A nanobody against a DUF3606 protein from Shinella

The surface this nanobody covers is helical, a mix of aromatic and aliphatic side chains with charged ones among them. It belongs to a DUF3606 domain-containing protein from Shinella, and the sequence shown may be just one domain of that protein.

Target: MTTDLGRATVELQRENRMSNDYVRIGINNVLQSEVRDIKKALSDGDIAKAAKKVDELEKKLRSLTAFL

Starting nanobody: EVQLVESGGGLVQPGGSLRLSCAASGFTFDDYTMAWFRQAPGKEREGVSGILALFNFTYYADSVKGRFTISSDNAKNTVYLQMNSLRPEDTAVYYCARQGRPSPPSLRLSLYAYWGKGTLVTVSS

A model of the two together, with the target as the first chain:
Amino acid sequence: MTTDLGRATVELQRENRMSNDYVRIGINNVLQSEVRDIKKALSDGDIAKAAKKVDELEKKLRSLTAFL
Amino acid sequence: EVQLVESGGGLVQPGGSLRLSCAASGFTFDDYTMAWFRQAPGKEREGVSGILALFNFTYYADSVKGRFTISSDNAKNTVYLQMNSLRPEDTAVYYCARQGRPSPPSLRLSLYAYWGKGTLVTVSS
Repeated sequence: MTTDLGRATVELQRENRMSNDYVRIGINNVLQSEVRDIKKALSDGDIAKAAKKVDELEKKLRSLTAFL
Repeated sequence: EVQLVESGGGLVQPGGSLRLSCAASGFTFDDYTMAWFRQAPGKEREGVSGILALFNFTYYADSVKGRFTISSDNAKNTVYLQMNSLRPEDTAVYYCARQGRPSPPSLRLSLYAYWGKGTLVTVSS
């Protein structure tokens, strides 16, 4: 029982670390893609493109929060 | 209704290559991690590779790293497994699977709620 609980705890910590790593990578992904593209679209006066990129950003952020 | 249909299995010589396909339907394709699992005769089902298409996050079991490549075609709702440098120990029924909820591409078996029927890969002289 104690050995089984100890193993389950280690496995949970390992899965949490994996999830945290992917969230970190995902945040960097959106900063270097959707956020960058929104800034560019606004600079170009392309409001439709900016709005589309905001929708894509929102979808990715919702996915990352599901990891937590 | 979630459906996963594998294809591309067959008989191949050691050192050969095969490409497996998994056609998916009944869910928003890029929201969920999908993975390939395999089960050899007399062995436990084990994870091979996983992908979350939204970010193109991928993960591989150590035994297949460098030989197998997972990918997706989001327009076709299809996941692929390119298997190169095949060995007799890769002989197994290969299953396509989808996780029960959105999460990273872990190969932990208990995360997967939907399964295809499998496609047989035989690597033999």

The structures are computed, and whether each substitution helps or hurts binding is a prediction that no measurement has confirmed. Residues are numbered sequentially along each chain, not by an antibody scheme. Each mutant is made from the best design so far and compared with it.

1. What does S106I do in the binder's CDR3, where the serine hydrogen-bonds to target E15? It is computed to be favorable and is carried forward. Isoleucine rests against E15, and binder F57 gains contact with target F67. Covering the glutamate's nonpolar stem may be worth more than a hydrogen bond that water could also supply.

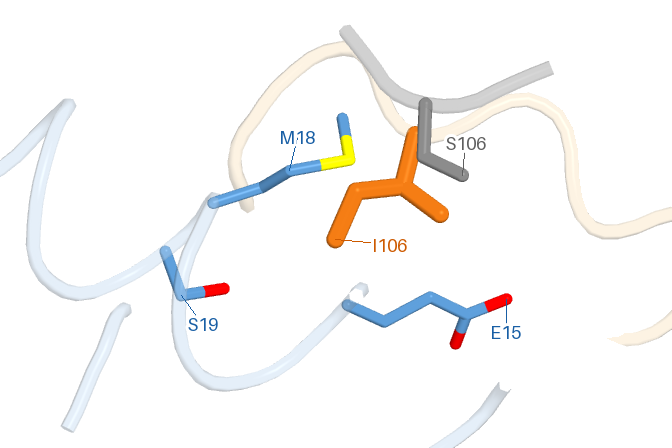
S106I beside target E15, M18 and S19, with the old side chain in gray, the new one in orange and target residues in blue. Each close-up shows one of several predicted models, with close polar atoms joined by dashes; the text follows the consensus of the predictions, so the two can differ.

2. Binder Y59, in CDR2, lies against target M18, so what follows from Y59A? The substitution is computed to be strongly unfavorable. The mutant cannot be placed reliably on the target, which suggests that the ring's cover over the methionine helps seat the nanobody.

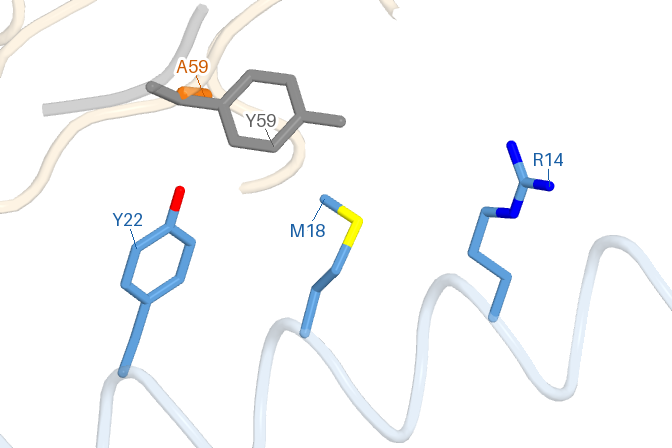
Y59A with target R14, M18 and Y22.

3. How does L52I fare in CDR2, where the leucine meets target F67? It is computed to be unfavorable by a wide margin. Isoleucine touches target Y22 as well as F67, but the nanobody shifts. Binder F57 leaves F67 and gains target M18 and D21, while the hydrogen bonds from binder T58 to target Y22 and binder R101 to target A66 disappear. Branching next to the backbone probably fits poorly here.

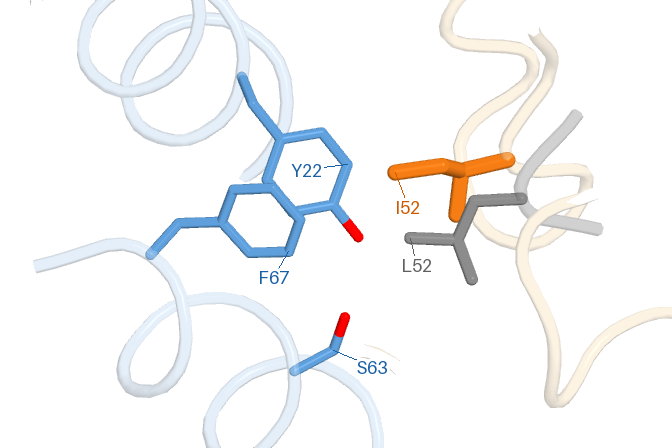
L52I with target Y22, S63 and F67.

4. Binder S103, in CDR3, only grazes target F67. What comes of S103E? The change is computed to be unfavorable. Glutamate remains just as marginal, and binder R101 loses its hydrogen bond to the backbone of target A66. The new negative charge may draw that arginine away.

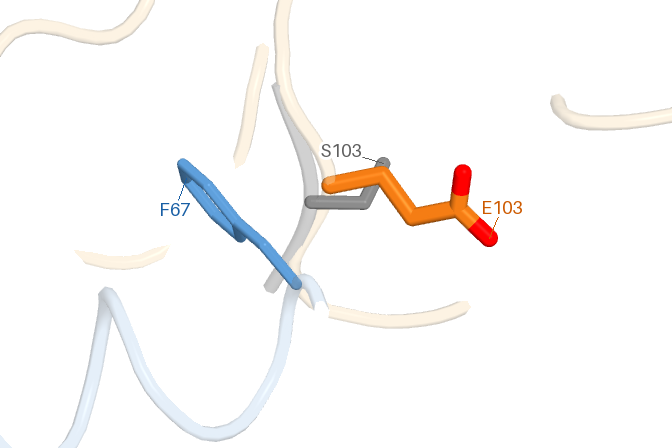
S103E with target F67.

5. And what of L111D, at a CDR3 position that makes no lasting contact with the target? This mutant is computed to be unfavorable. Aspartate makes none either, though binder F57 gains target G26 and the bond from binder R101 to target A66 is lost. The effect is presumably indirect, perhaps because leucine helps support the loop's shape.

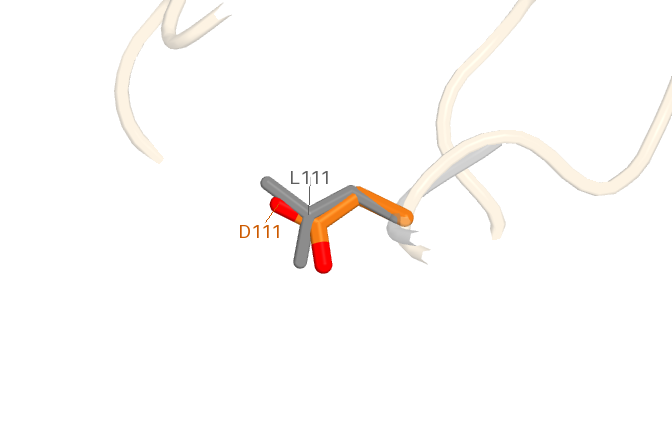
L111D, with no target residue near enough to draw.

6. In CDR2, binder F57 spans target Y22, I25 and F67. What happens with F57T? The result is computed to be highly unfavorable. Threonine keeps Y22 and I25 but loses F67. Binder F55 picks up target S63 and F67, and binder L54 leaves target K59. A small polar side chain seems unable to fill the ring's space, so its neighbors resettle.

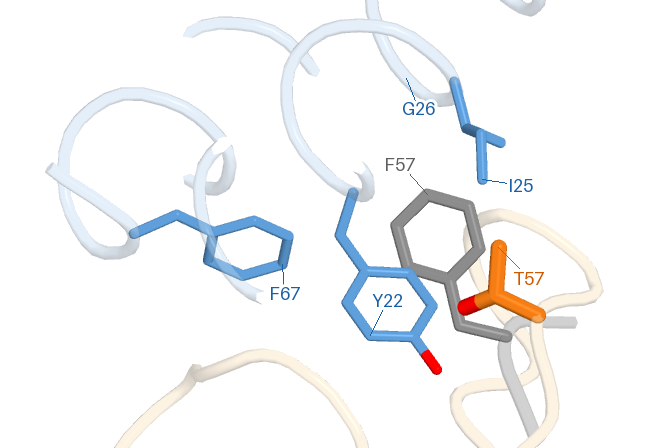
F57T with target Y22, I25, G26 and F67.

7. What is the effect of T28S in CDR1, where the threonine just brushes target K59? It is computed to be about neutral and is not kept. Serine brushes the lysine in the same way, so the missing methyl group apparently contributes little.

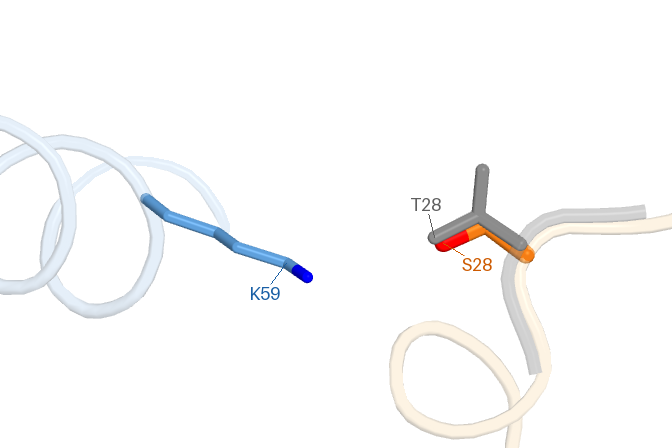
T28S with target K59.

8. Nearby, binder D30 forms a salt bridge with target K59. How does D30W compare? It is computed to be sharply unfavorable. Tryptophan hardly reaches the lysine, and the salt bridge is gone. Lost charge pairing is a likely cause, although the added bulk could also matter.

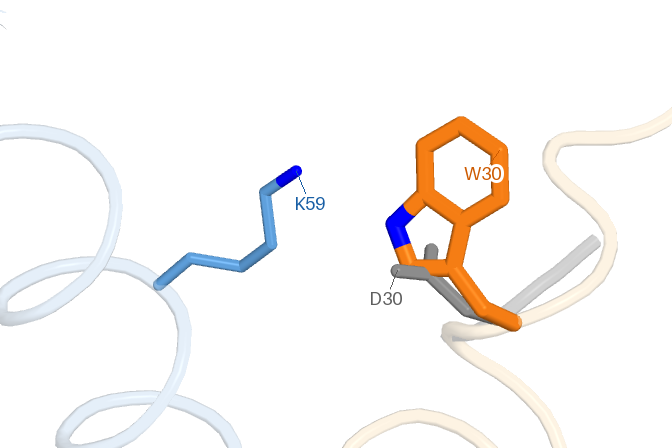
D30W with target K59.

9. What if binder F57, against target Y22, I25 and F67, becomes leucine in F57L? The substitution is computed to be very unfavorable. Leucine holds Y22 and I25 but not F67; binder F55 gains target S63, and binder R101 loses its bond to target A66. Being nonpolar is apparently not enough without the ring's reach and flat face.

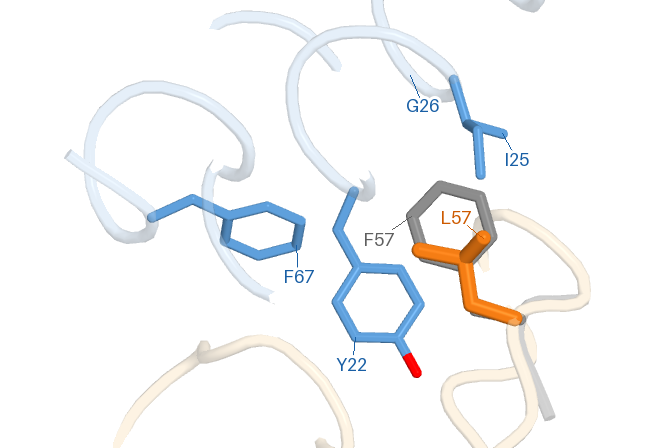
F57L with target Y22, I25, G26 and F67.

10. How does L52V play out, replacing the binder leucine that contacts target F67? It is computed to be strongly unfavorable, and no dependable binding arrangement emerges. Valine is shorter and, like isoleucine, branches next to the backbone. Together the two mutants suggest that this site needs leucine's particular shape.

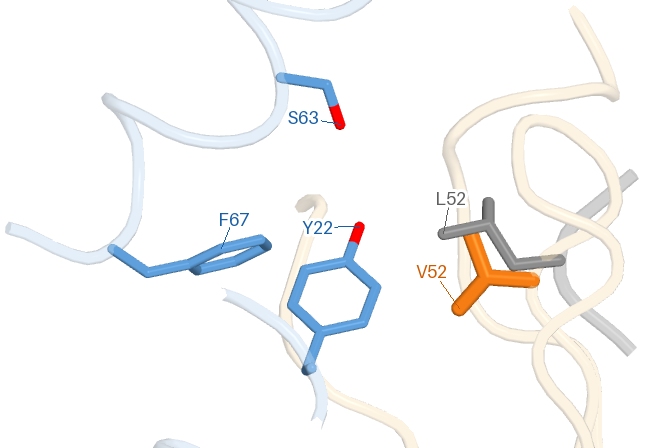
L52V with target Y22, S63 and F67.

11. Binder D31, in CDR1, also makes a salt bridge with target K59. What does D31L bring? The change is computed to be roughly neutral, and aspartate stays. Leucine lies along the lysine, where nonpolar contact may make up for the lost charge pair while binder D30 still supplies one.

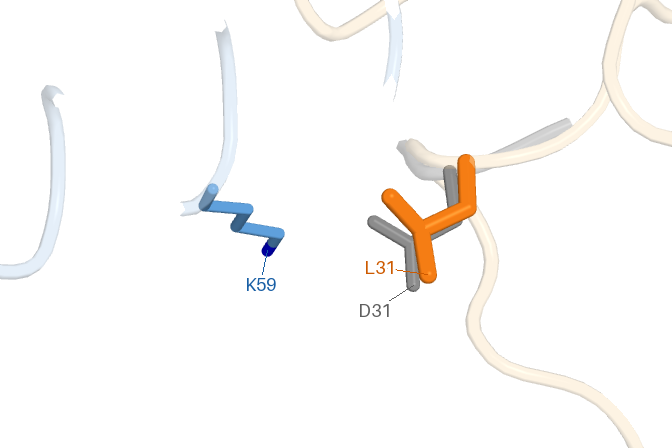
D31L with target K59.

12. Where does F57I leave the binder, given the ring's contacts with target Y22, I25 and F67? The mutant is computed to be markedly unfavorable. Isoleucine retains Y22 and I25 and misses F67, while binder F55 gains target S63. Binder T58 and R101 lose their hydrogen bonds to the target. As with threonine and leucine, the likely problem is a side chain too small to bridge the patch.

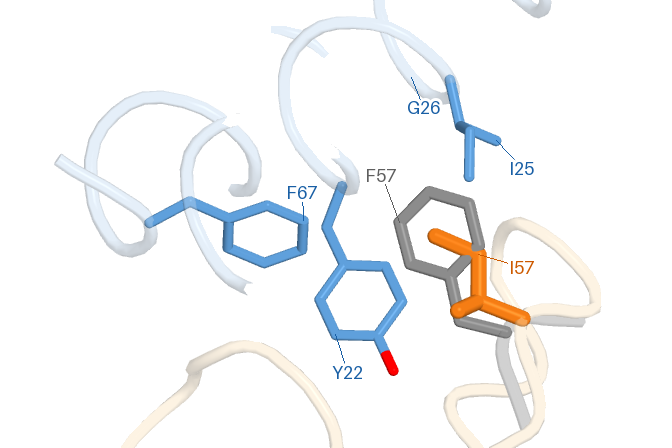
F57I with target Y22, I25, G26 and F67.

13. In CDR3, binder P102 makes only glancing contact with target A66. What results from P102V? It is computed to be favorable, and the best design so far now carries it along with S106I. Valine settles against target S63 and A66. Its branched side chain probably fills space over these small residues that proline leaves open.

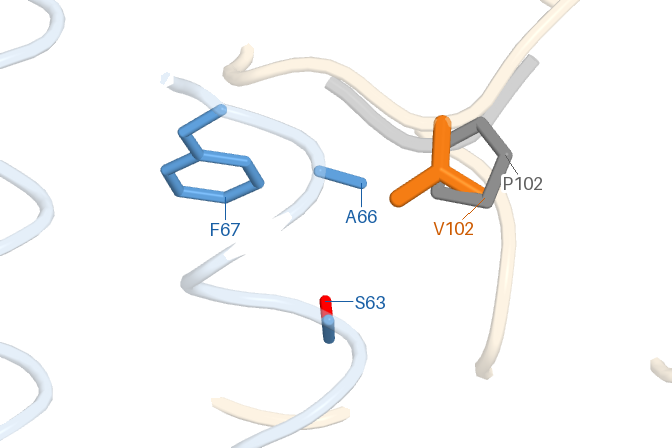
P102V with target S63, A66 and F67.

14. Binder F55, in CDR2, now sits against target G26, K60 and L64. What does F55R do there? The outcome is computed to be heavily unfavorable, and the mutant's position on the target is uncertain. Arginine plausibly suits this site badly, bringing positive charge to a largely nonpolar spot beside a lysine.

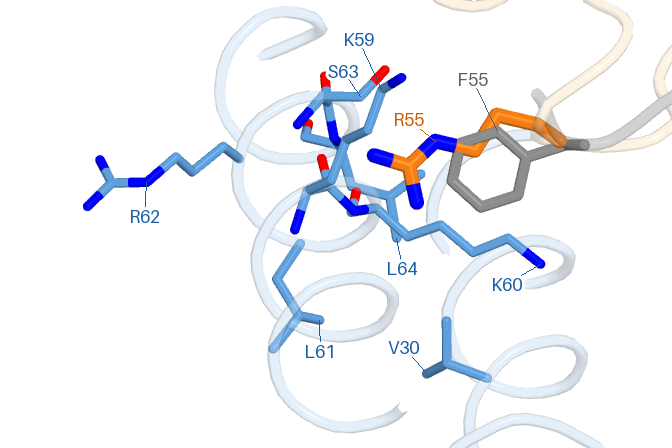
F55R, laid onto the earlier design's pose, with target residues including K59, K60, S63 and L64.

15. With binder V102 in place, how does F57I fare at the ring that still touches target Y22, I25 and F67? It is again computed to be strongly unfavorable. Isoleucine keeps only Y22 and I25, binder F55 gains target S63, and the backbone of binder T58 loses its bond to Y22. The added CDR3 contact does not appear to relieve the need for the ring.

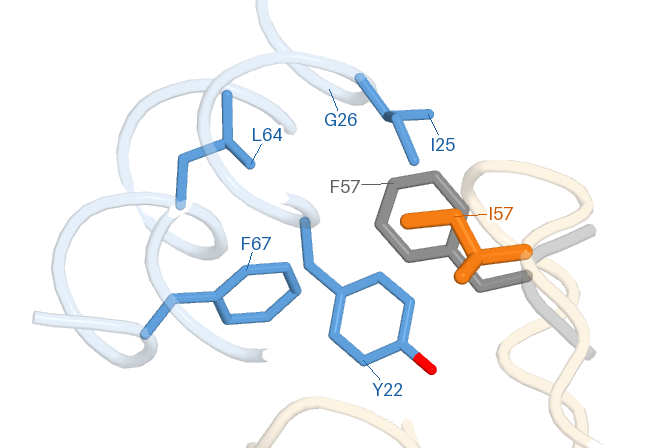
F57I in the V102 design, with target Y22, I25, G26, L64 and F67.

16. Binder L54, in CDR2, rests on target K59 and K60. What is the consequence of L54F? It is computed to be unfavorable to a large degree. Phenylalanine touches both lysines, but binder D30 loses its salt bridge to K59. The larger ring may push that lysine out of position, breaking the same pair that D30W removes.

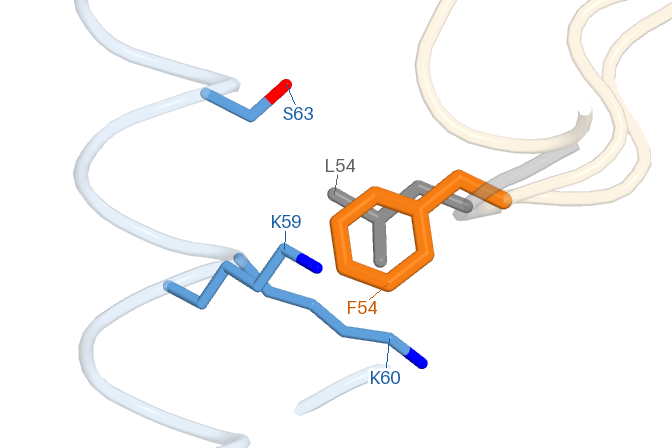
L54F with target K59, K60 and S63.

17. What about I106R, where the binder's isoleucine lies against target E15? This substitution is computed to be unfavorable. Arginine does not pair with the glutamate; it contacts target M18 and hydrogen-bonds to target S19, while binder R108 stops resting against E15. With serine also behind isoleucine, the position seems to prefer a compact nonpolar side chain.

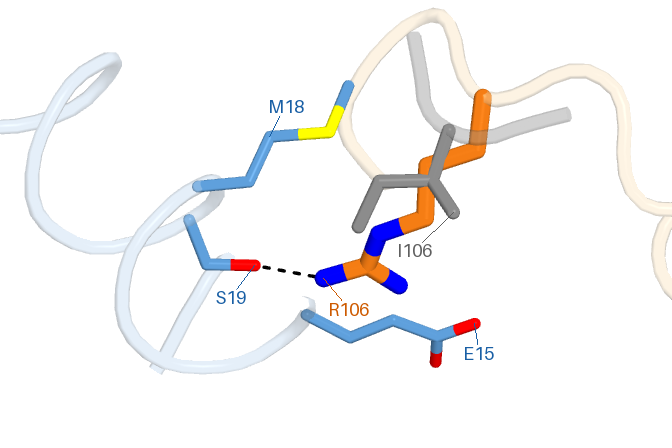
I106R with target E15, M18 and S19.

The best design overall carries P102V and S106I. It is predicted to bind better than the starting nanobody, and its interface is modelled with confidence.

Final nanobody: EVQLVESGGGLVQPGGSLRLSCAASGFTFDDYTMAWFRQAPGKEREGVSGILALFNFTYYADSVKGRFTISSDNAKNTVYLQMNSLRPEDTAVYYCARQGRVSPPILRLSLYAYWGKGTLVTVSS

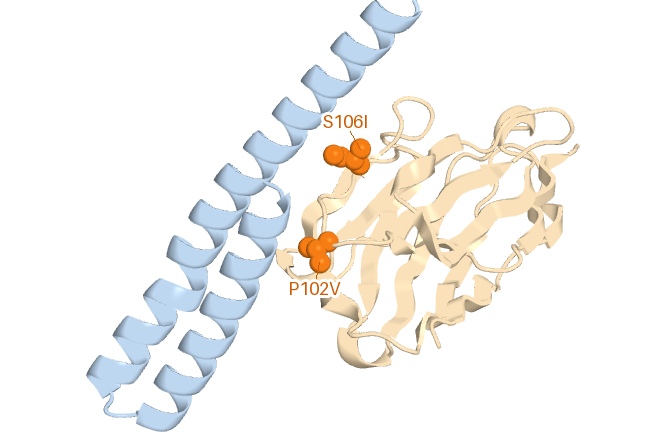
The final complex, with the target in pale blue, the binder in pale orange and side chains that differ from the start as orange spheres.

What, then, does this target want? The predictions favor a closely fitted, nonpolar CDR2: binder F57 across target Y22, I25 and F67, binder F55 over target G26, K60 and L64, and binder Y59 on target M18. They favor leucine at binder positions 52 and 54, against target F67 and the two lysines respectively. In CDR1, binder D30 appears to be the important partner for target K59, whereas position 31 accepts leucine and position 28 accepts serine.

In CDR3, the predictions favor compact nonpolar side chains, with binder V102 on target S63 and A66 and binder I106 on target E15. Binder P104 and P105 lie against target Y22, and binder R108 forms a salt bridge with E15, though none of these three is tested by substitution.

The predictions argue against shrinking the binder's rings at 57 and 59, branching near the backbone at 52, and placing bulky rings at 30 or 54. They also disfavor arginine at 55 or 106, and acidic residues at 103 or 111, even though those last two positions have little or no contact with the target.